Substitutions in a nanobody designed against thioredoxin

The target is a thioredoxin from Actinomycetota, possibly a single domain of it: MIELDAGTFEAAISDGPLLVDFWAPWCRPCKALEPILAELEATVPVAKLNVDDHPGLAARFDVLSIPTVTLFANGEPVSSLLGIRPKAHFTDWLTEVLPAAQVDADS

The starting nanobody, numbered sequentially along its chain, is: QVQLVESGGGLVQVGGSLRLSCVVSGSISRYNIIGWYRQAPGKRREMVADIDYKGYAQYAGSVKGRFTISRDNAKKTSYLQMNNVKPEDTGVYYCRLVDRGGYWGQGTQVTVSS

Predicted starting complex, target first:
């Protein structure tokens, strides 16, 4: 799971689907989410963005609470889940939203 | 397009109760989160509570035990039951839908008076 910064963020979200975990070191639920995201990496790439280090990026994507996990595709946010949730919620969510995030050339 | 309309705000006495409603219209995905946020004059908008499509709720520490969020998926509506209100609960309360993007209502004023 890679950590993004202002220099790498745009390139990372501009290609295929990417989950971005918006987090901060002081956020206990964010840390509890890491094992779940590690399991999801088998399905879709996952990266992290520290909102304390990058408040402008957090604001750009309307991140008002953490953790926030946002699915990006082609440079745009597709869908988000807020707060810590059971793994099943994340897998059900991805089952619904990943097909839409992967479809861009079929017209 | 997606629209959110809050209602139920007004004047309430300290220790009293008030119920806010948020009706969502338009096409929304199954996996969405409805949240309530508030903003007092001169302060940042802060999270009060949110609830996911399965009914799992989260609360800010300042309202836990006093406020209850719920949702009715058939009516595309969220409710915020505010009990035992305090002066610091005064502010504009906004409904937020987190779906394929973030959407906000126009807000409803809650004023807690002694």
């Amino acid at each position: 799971m890679i950590e993004l910064d202002a220099g790498t963020f745009e390139a990372a979200i501009s290609d295929g689907p990417l989950l971005v975990d918006f987090w901060a070191p002081w956020c206990r639920p964010c840390k509890a989410l890491e094992p779940i995201l590690a399991e999801l990496e088998a399905t879709v790439p996952v990266a992290k963005l520290n909102v304390d280090d990058h408040p402008g990026l957090a604001a750009r994507f309307d991140v008002l609470s953490i953790p926030t996990v946002t699915l990006f595709a082609n440079g745009e946010p597709v869908s988000s889940l807020l707060g810590i949730r059971p793994k099943a919620h994340f897998t059900d969510w991805l089952t619904e939203v990943l097909p839409a995030a992967q479809v861009d050339a079929d017209s | 397009q997606v629209q959110l309309v809050e209602s139920g705000g007004g004047l309430v006495q300290v220790g009293g109760s008030l119920r806010l409603s948020c009706v969502v219209s338009g096409s929304i995905s199954r996996y969405n989160i409805i949240g309530w946020y508030r903003q007092a004059p001169g302060k940042r908008r802060e999270m009060v509570a949110d609830i996911d499509y399965k009914g799992y709720a989260q609360y800010a520490g300042s309202v836990k035990g006093r406020f209850t969020i719920s949702r009715d998926n058939a009516k595309k509506t969220s409710y915020l039951q505010m009990n035992n209100v305090k002066p610091e609960d005064t502010g504009v309360y906004y409904c937020r839908l987190v779906d394929r993007g973030g959407y906000w209502g126009q807000g409803t004023q809650v004023t807690v008076s002694s």

All structures and binding outcomes here are computed predictions rather than measurements.

Problem. The first step is G102→S in the binder's CDR3, where glycine only grazes target D62. This substitution is predicted to impair recognition of the target. True?

Solution. Not true; predicted recognition improves, and the variant becomes the current lead. S102 rests against D62 and hydrogen-bonds to it, probably helping because its hydroxyl suits a carboxylate. Elsewhere, binder Y53 gains a hydrogen bond to target E96, and binder R100 settles against target V78.

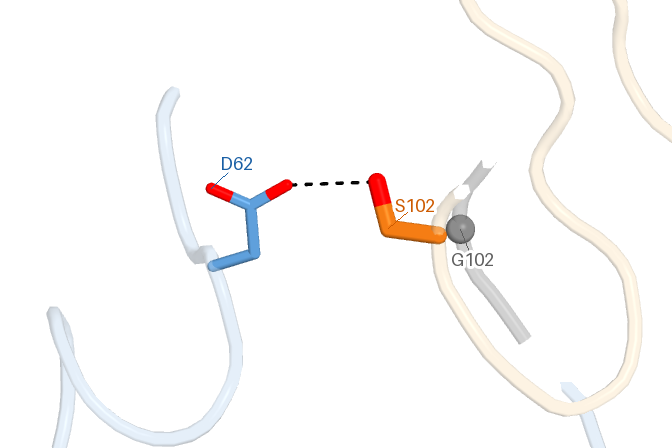
G102→S beside target D62, with the old side chain in gray, the new one in orange and target residues in blue. These views use one predicted model apiece and draw its polar contacts as dashes; only those that persist from model to model count as bonds in the text.

Problem. Binder D99, in CDR3, lightly brushes target strand residues V78, S79 and S80. Is the D99→L variant expected to bind more tightly than the current lead?

Solution. No; predicted binding is far weaker, with no reliable placement on the target. D99 stays. Its faint contacts do not explain the loss, though aspartate may help shape the loop.

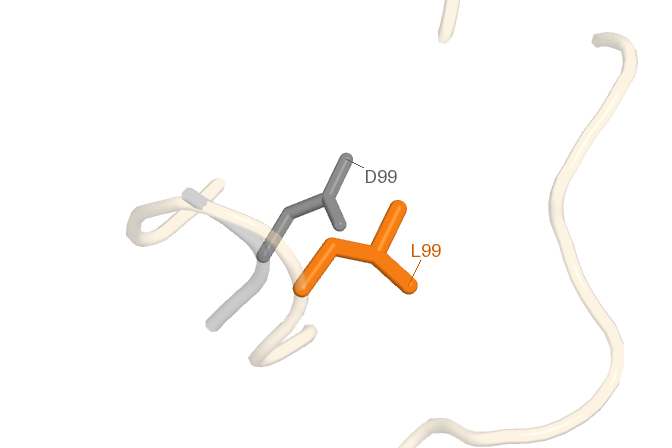
D99→L, with no target residue close enough to be drawn.

Problem. Binder V98, also in CDR3, just reaches target S80 and L82. Rank V98→L against the current lead: which is predicted to bind more strongly?

Solution. The variant appears far stronger and takes the lead. L98 sits snugly against both residues, suggesting that the longer nonpolar side chain fills space valine leaves open. The gain comes despite binder D50 losing its salt bridge to target R85, and binder D52 and Y56 losing packing against target R85 and P86, respectively.

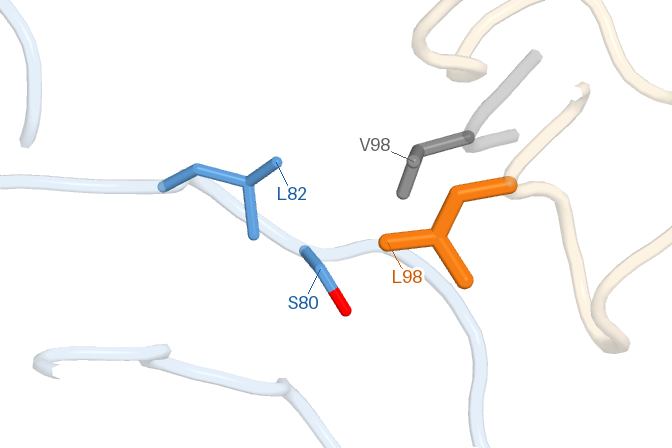
V98→L with target S80 and L82.

Problem. Binder K54, in CDR2, forms a salt bridge with E96 on a target helix. If K54→L were made, would you expect a stronger or weaker binder?

Solution. Weaker, by prediction, so K54 stays. Leucine only skims target H89 and cannot pair with an acid, which is the likely cost. Binder R100 gains a hydrogen bond to the backbone of target P77, but binder W104 loses its own to target D62.

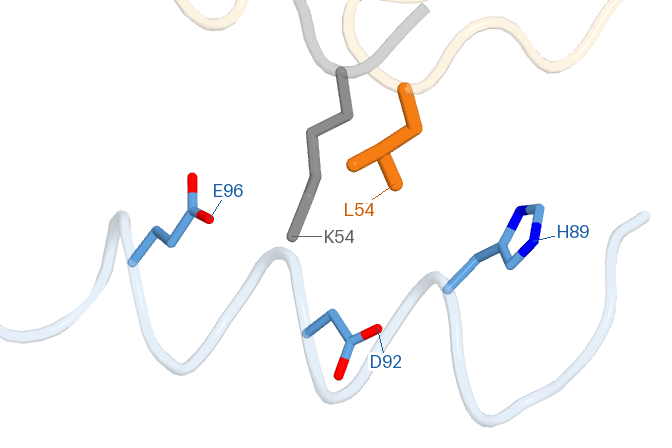
K54→L with target H89, D92 and E96.

Problem. Binder R96, in CDR3, holds target loop residue D62 through a salt bridge and a hydrogen bond to its backbone. Does R96→F render the binder less effective in the model?

Solution. Yes, far less effective, and R96 is kept. No convincing complex emerges, plausibly because phenylalanine offers neither positive charge nor a side-chain hydrogen-bond donor.

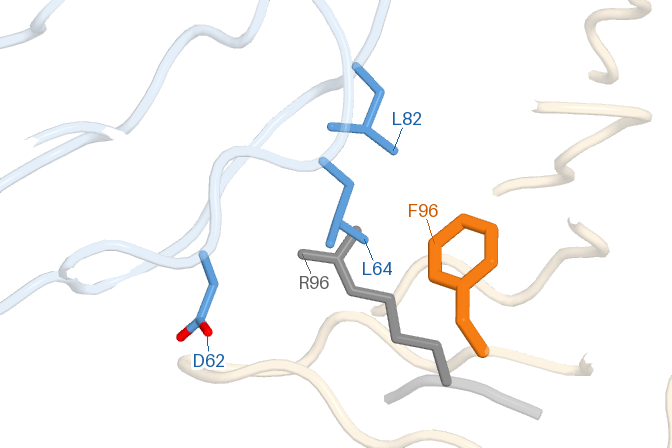
R96→F with target D62, L64 and L82.

Problem. This step combines Y31→F, K54→A and G101→P. Binder Y31, in CDR1, lies against target E96 and V97 and makes a backbone hydrogen bond to target S79. Binder K54 pairs with target E96, while G101 in CDR3 has no lasting contact. Describe the predicted binding consequence or two.

Solution. Steep decline, with no dependable pose, so the current lead stands. Alanine removes the charge at 54 and proline may distort CDR3, but the blame cannot be apportioned.

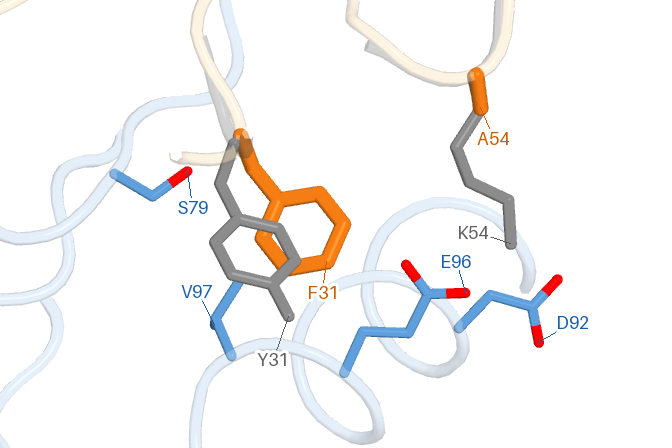
Y31→F and K54→A laid onto the earlier design's pose, with target S79, D92, E96 and V97.

Problem. Consider S29→L, I33→T and I34→M, all in CDR1. Binder I33 nestles against target L81 and L82, while S29 and I34 make no regular contact. Together these are predicted to impair recognition. True?

Solution. True; modelled recognition is impaired, and the set is dropped. L29 grazes target V78, T33 only brushes target S80 and L82, and M34 remains out of contact. Binder R30 gains a salt bridge with target E96. Reduced nonpolar packing at 33 could contribute, but no substitution is isolated.

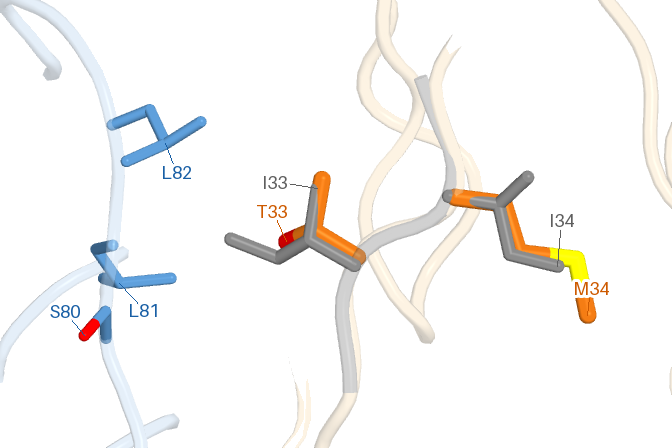
I33→T and I34→M with target S80, L81 and L82.

Problem. Binder Y56, in CDR2, leans on target R85 and H89. In CDR3, L98 meets target S80 and L82, and R100 skims target P77 and V78. Is a variant with Y56→N, L98→A and R100→N predicted to bind more tightly than the current lead?

Solution. No; predicted binding is much weaker, the pose is uncertain, and none of these is retained. Shrinking both 56 and 98 presumably strips away useful packing, although their separate effects are unknown.

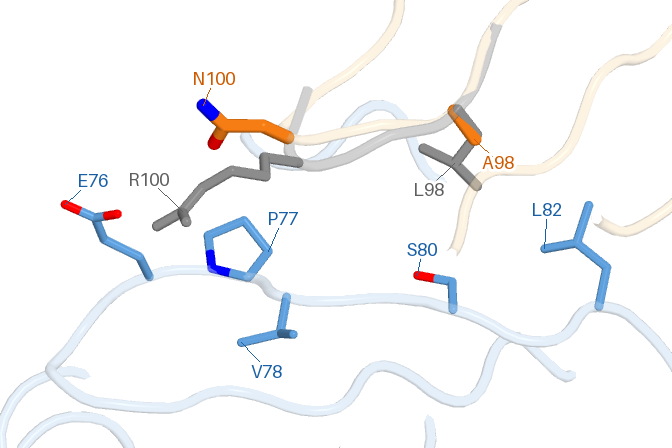
R100→N and L98→A laid onto the earlier design's pose, with target E76, P77, V78, S80 and L82.

Problem. Now Y56→H is made alone, replacing the binder ring that rests on target R85 and H89. Rank it against the current lead: which should bind more strongly in the model?

Solution. The current lead, by a wide margin, so Y56 stays. H56 touches H89 and hydrogen-bonds to it, but no longer packs against R85. Tyrosine's larger ring seems to earn more by spanning both residues than histidine does with its new bond.

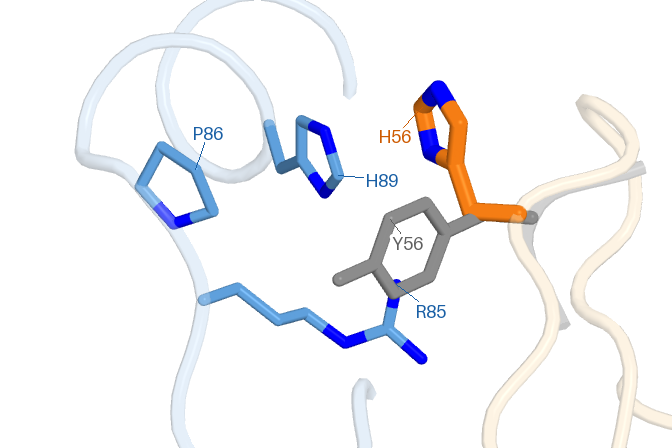
Y56→H with target R85, P86 and H89.

Problem. If K54→N replaced the binder lysine that pairs with target E96, would you predict a stronger or weaker binder?

Solution. Much weaker in the model, and it is discarded. N54 makes no stable contact. Binder Y31 also loses its backbone bond to target S79, binder I33 its packing on target L81, and binder W104 its bond to target D62. Since leucine also lost ground here, length with positive charge looks more useful than polarity alone.

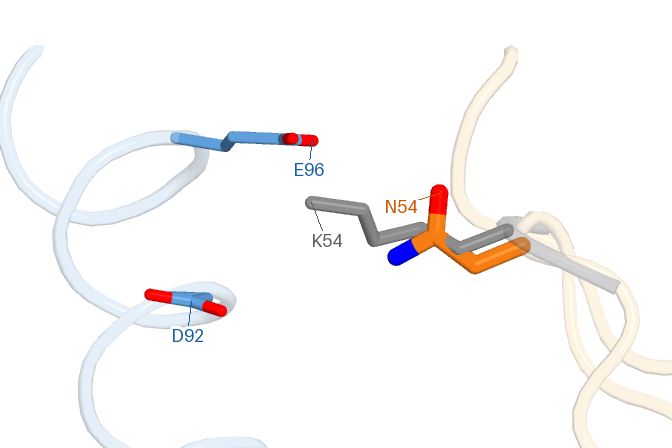
K54→N with target D92 and E96.

Problem. This step joins Y31→V, I33→T and K54→R. Binder Y31 contacts target E96, V97 and, through a backbone hydrogen bond, S79. Binder I33 lies against target L81 and L82, and binder K54 pairs with target E96. Does the combination render the binder less effective, as predicted?

Solution. No, it is predicted to be more effective, and all three enter the current lead. V31 keeps the packing against E96 and V97 without the S79 bond, while T33 just reaches target S80 and L82. R54 forms a salt bridge with target D92, and binder R30 takes up E96, from which binder Y53 loses its hydrogen bond and packing.

Pairing each helix acid with an arginine may explain the gain, but no single substitution can be credited. I33→T and the R30 bridge also appeared in a losing variant, so neither guarantees improvement.

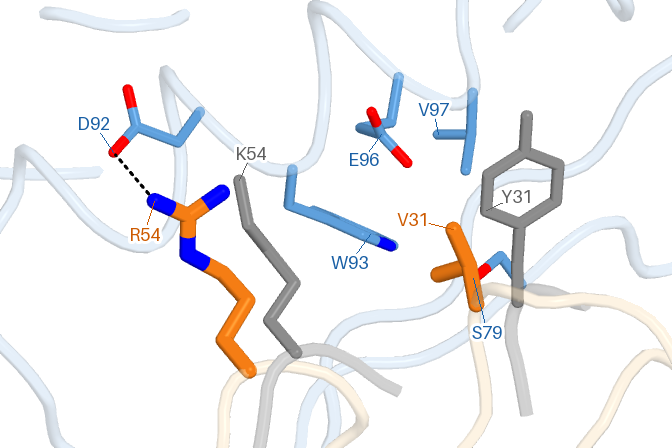
Y31→V and K54→R with target S79, D92, W93, E96 and V97.

Problem. Binder Y53, in CDR2, now only brushes target D92, W93 and E96. Describe the predicted binding consequence of Y53→Q or two.

Solution. Sharp decline, so Y53 remains. Q53 has no persistent target contact. Losing such light contacts hardly accounts for the drop; the ring may support neighboring binder residues.

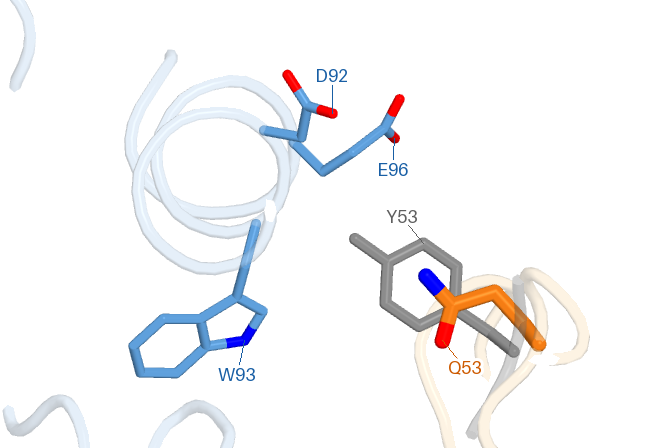
Y53→Q with target D92, W93 and E96.

Problem. R96→S replaces the binder arginine that engages both the carboxylate and backbone of target D62. This is predicted to impair recognition. True?

Solution. True; predicted recognition is severely impaired, with no trustworthy pose, and R96 stays. A small polar residue and a large aromatic one have both lost heavily here, suggesting a need for arginine's reach, charge and hydrogen-bond donors.

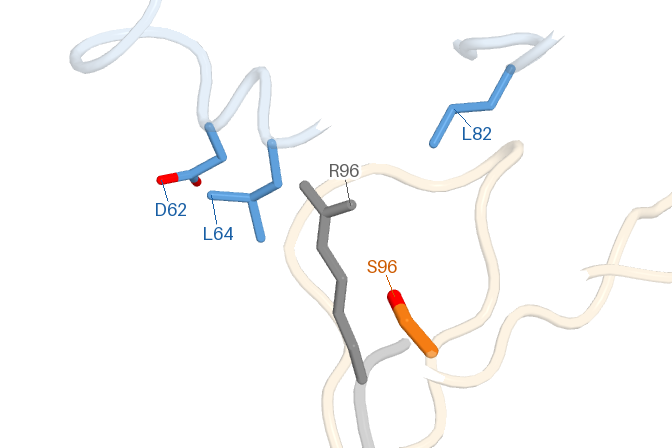
R96→S with target D62, L64 and L82.

Problem. Binder Q58, in CDR2, hydrogen-bonds to the backbone of target L82. Is the Q58→F variant expected to bind more tightly than the current lead?

Solution. No; binding is predicted to be far weaker, and the model cannot settle on a complex. Q58 is kept. Phenylalanine's side chain cannot make that bond, and its bulk may crowd the adjoining target loop.

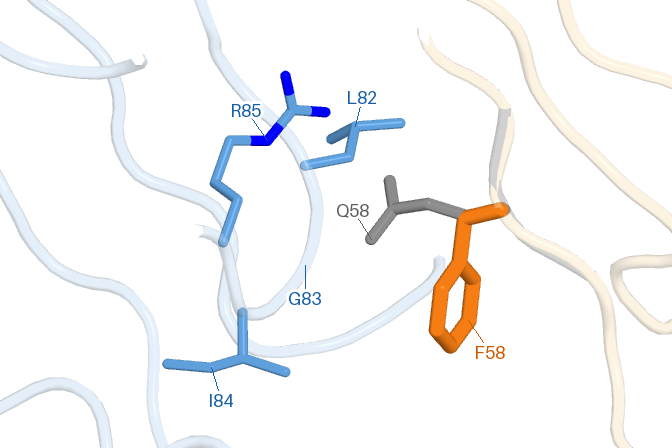
Q58→F laid onto the earlier design's pose, with target L82, G83, I84 and R85.

Problem. Binder R30, in CDR1, forms a salt bridge with target E96. Rank R30→H against the current lead: which is predicted to bind more strongly?

Solution. The current lead appears far stronger and is retained. H30 touches and hydrogen-bonds to E96, but the binder shifts position. Its N32 meets target V97, T33 bonds to the backbone of target S80, and D50 pairs with target R85. Meanwhile, binder V31, Y37 and Y56 lose their packing against target V97, L64 and R85, respectively. Shorter and mostly neutral, histidine is probably a poor replacement in the ion pair.

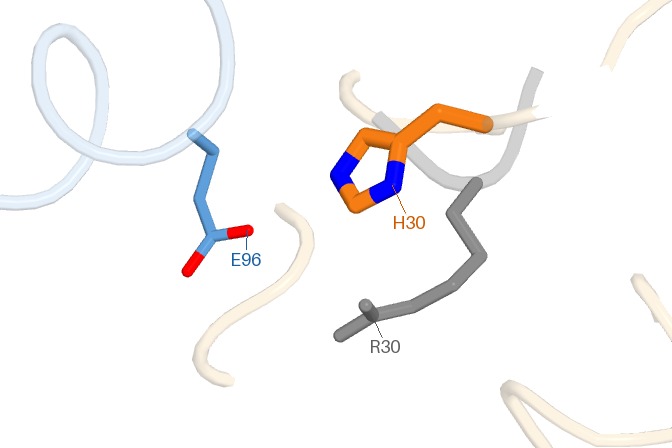
R30→H with target E96.

Problem. Binder R54 pairs with target D92, binder Y56 rests on target R85 and H89, and binder R100 grazes target P77 and V78. If R54→M, Y56→L and R100→N were made together, would you expect a stronger or weaker binder?

Solution. Far weaker, by prediction, so the current lead holds. In a shifted pose, M54 lies against target H89, L56 meets target P86 and makes a backbone hydrogen bond with R85, and N100 skims target V78, S79 and V97. Binder V31 trades V97 for target D92 and W93, and binder D50 pairs with R85. Binder R96 loses its salt bridge and S102 its hydrogen bond to target D62. Losing charge at 54 and the ring at 56 fits earlier declines, though this step cannot separate them.

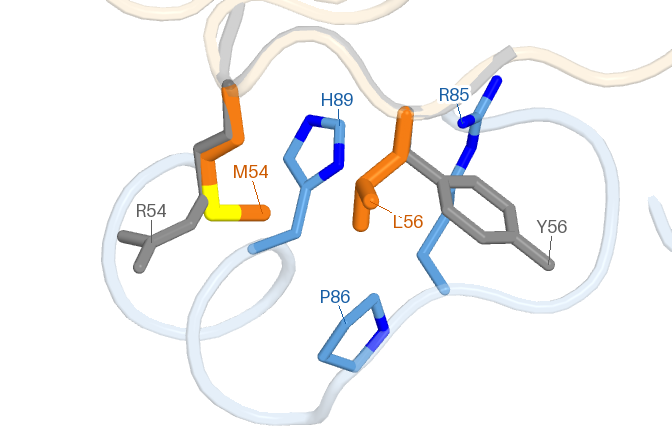
R54→M and Y56→L, with the old binder laid onto the new pose, beside target R85, P86 and H89.

The best design overall carries Y31→V, I33→T, K54→R, V98→L and G102→S. It is predicted to bind far better than the start, with a confidently modelled interface. Its sequence is: QVQLVESGGGLVQVGGSLRLSCVVSGSISRVNTIGWYRQAPGKRREMVADIDYRGYAQYAGSVKGRFTISRDNAKKTSYLQMNNVKPEDTGVYYCRLLDRGSYWGQGTQVTVSS

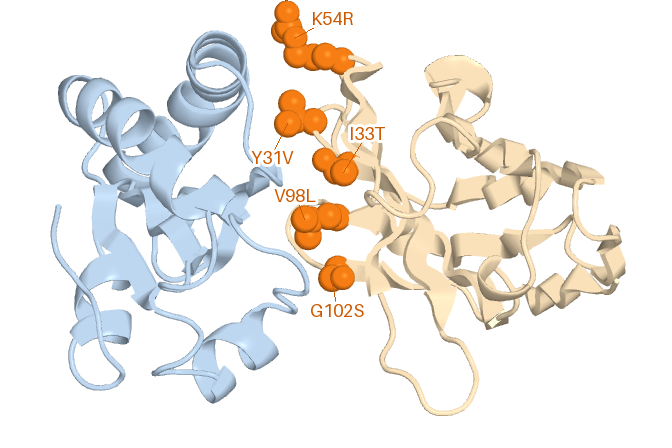
The whole final complex, with the target in pale blue, the binder in pale orange and side chains that differ from the start as orange spheres.

Against this thioredoxin, the predictions favor long, positively charged binder side chains facing the acids: R96 at target D62, R54 at target D92 and R30 at target E96. They also favor hydrogen-bond donors, with binder S102 at D62 and binder Q58 at the backbone of target L82. For packing, they favor leucine at binder 98 against target S80 and L82, and tyrosine at binder 56 across target R85 and H89.

Binder V31 against target E96 and V97 is compatible with this arrangement, though never tested alone. Binder Y37 and W104 against target L64, W104's bond to D62 and binder D52's salt bridge with target R85 complete the modelled interface, but these positions were never varied.

The predictions disfavor removing positive charge at binder 30, 54 or 96, shrinking the ring at 56, or putting phenylalanine at 58. They also favor keeping binder D99 and Y53, whose replacements are costly even though both scarcely reach the target.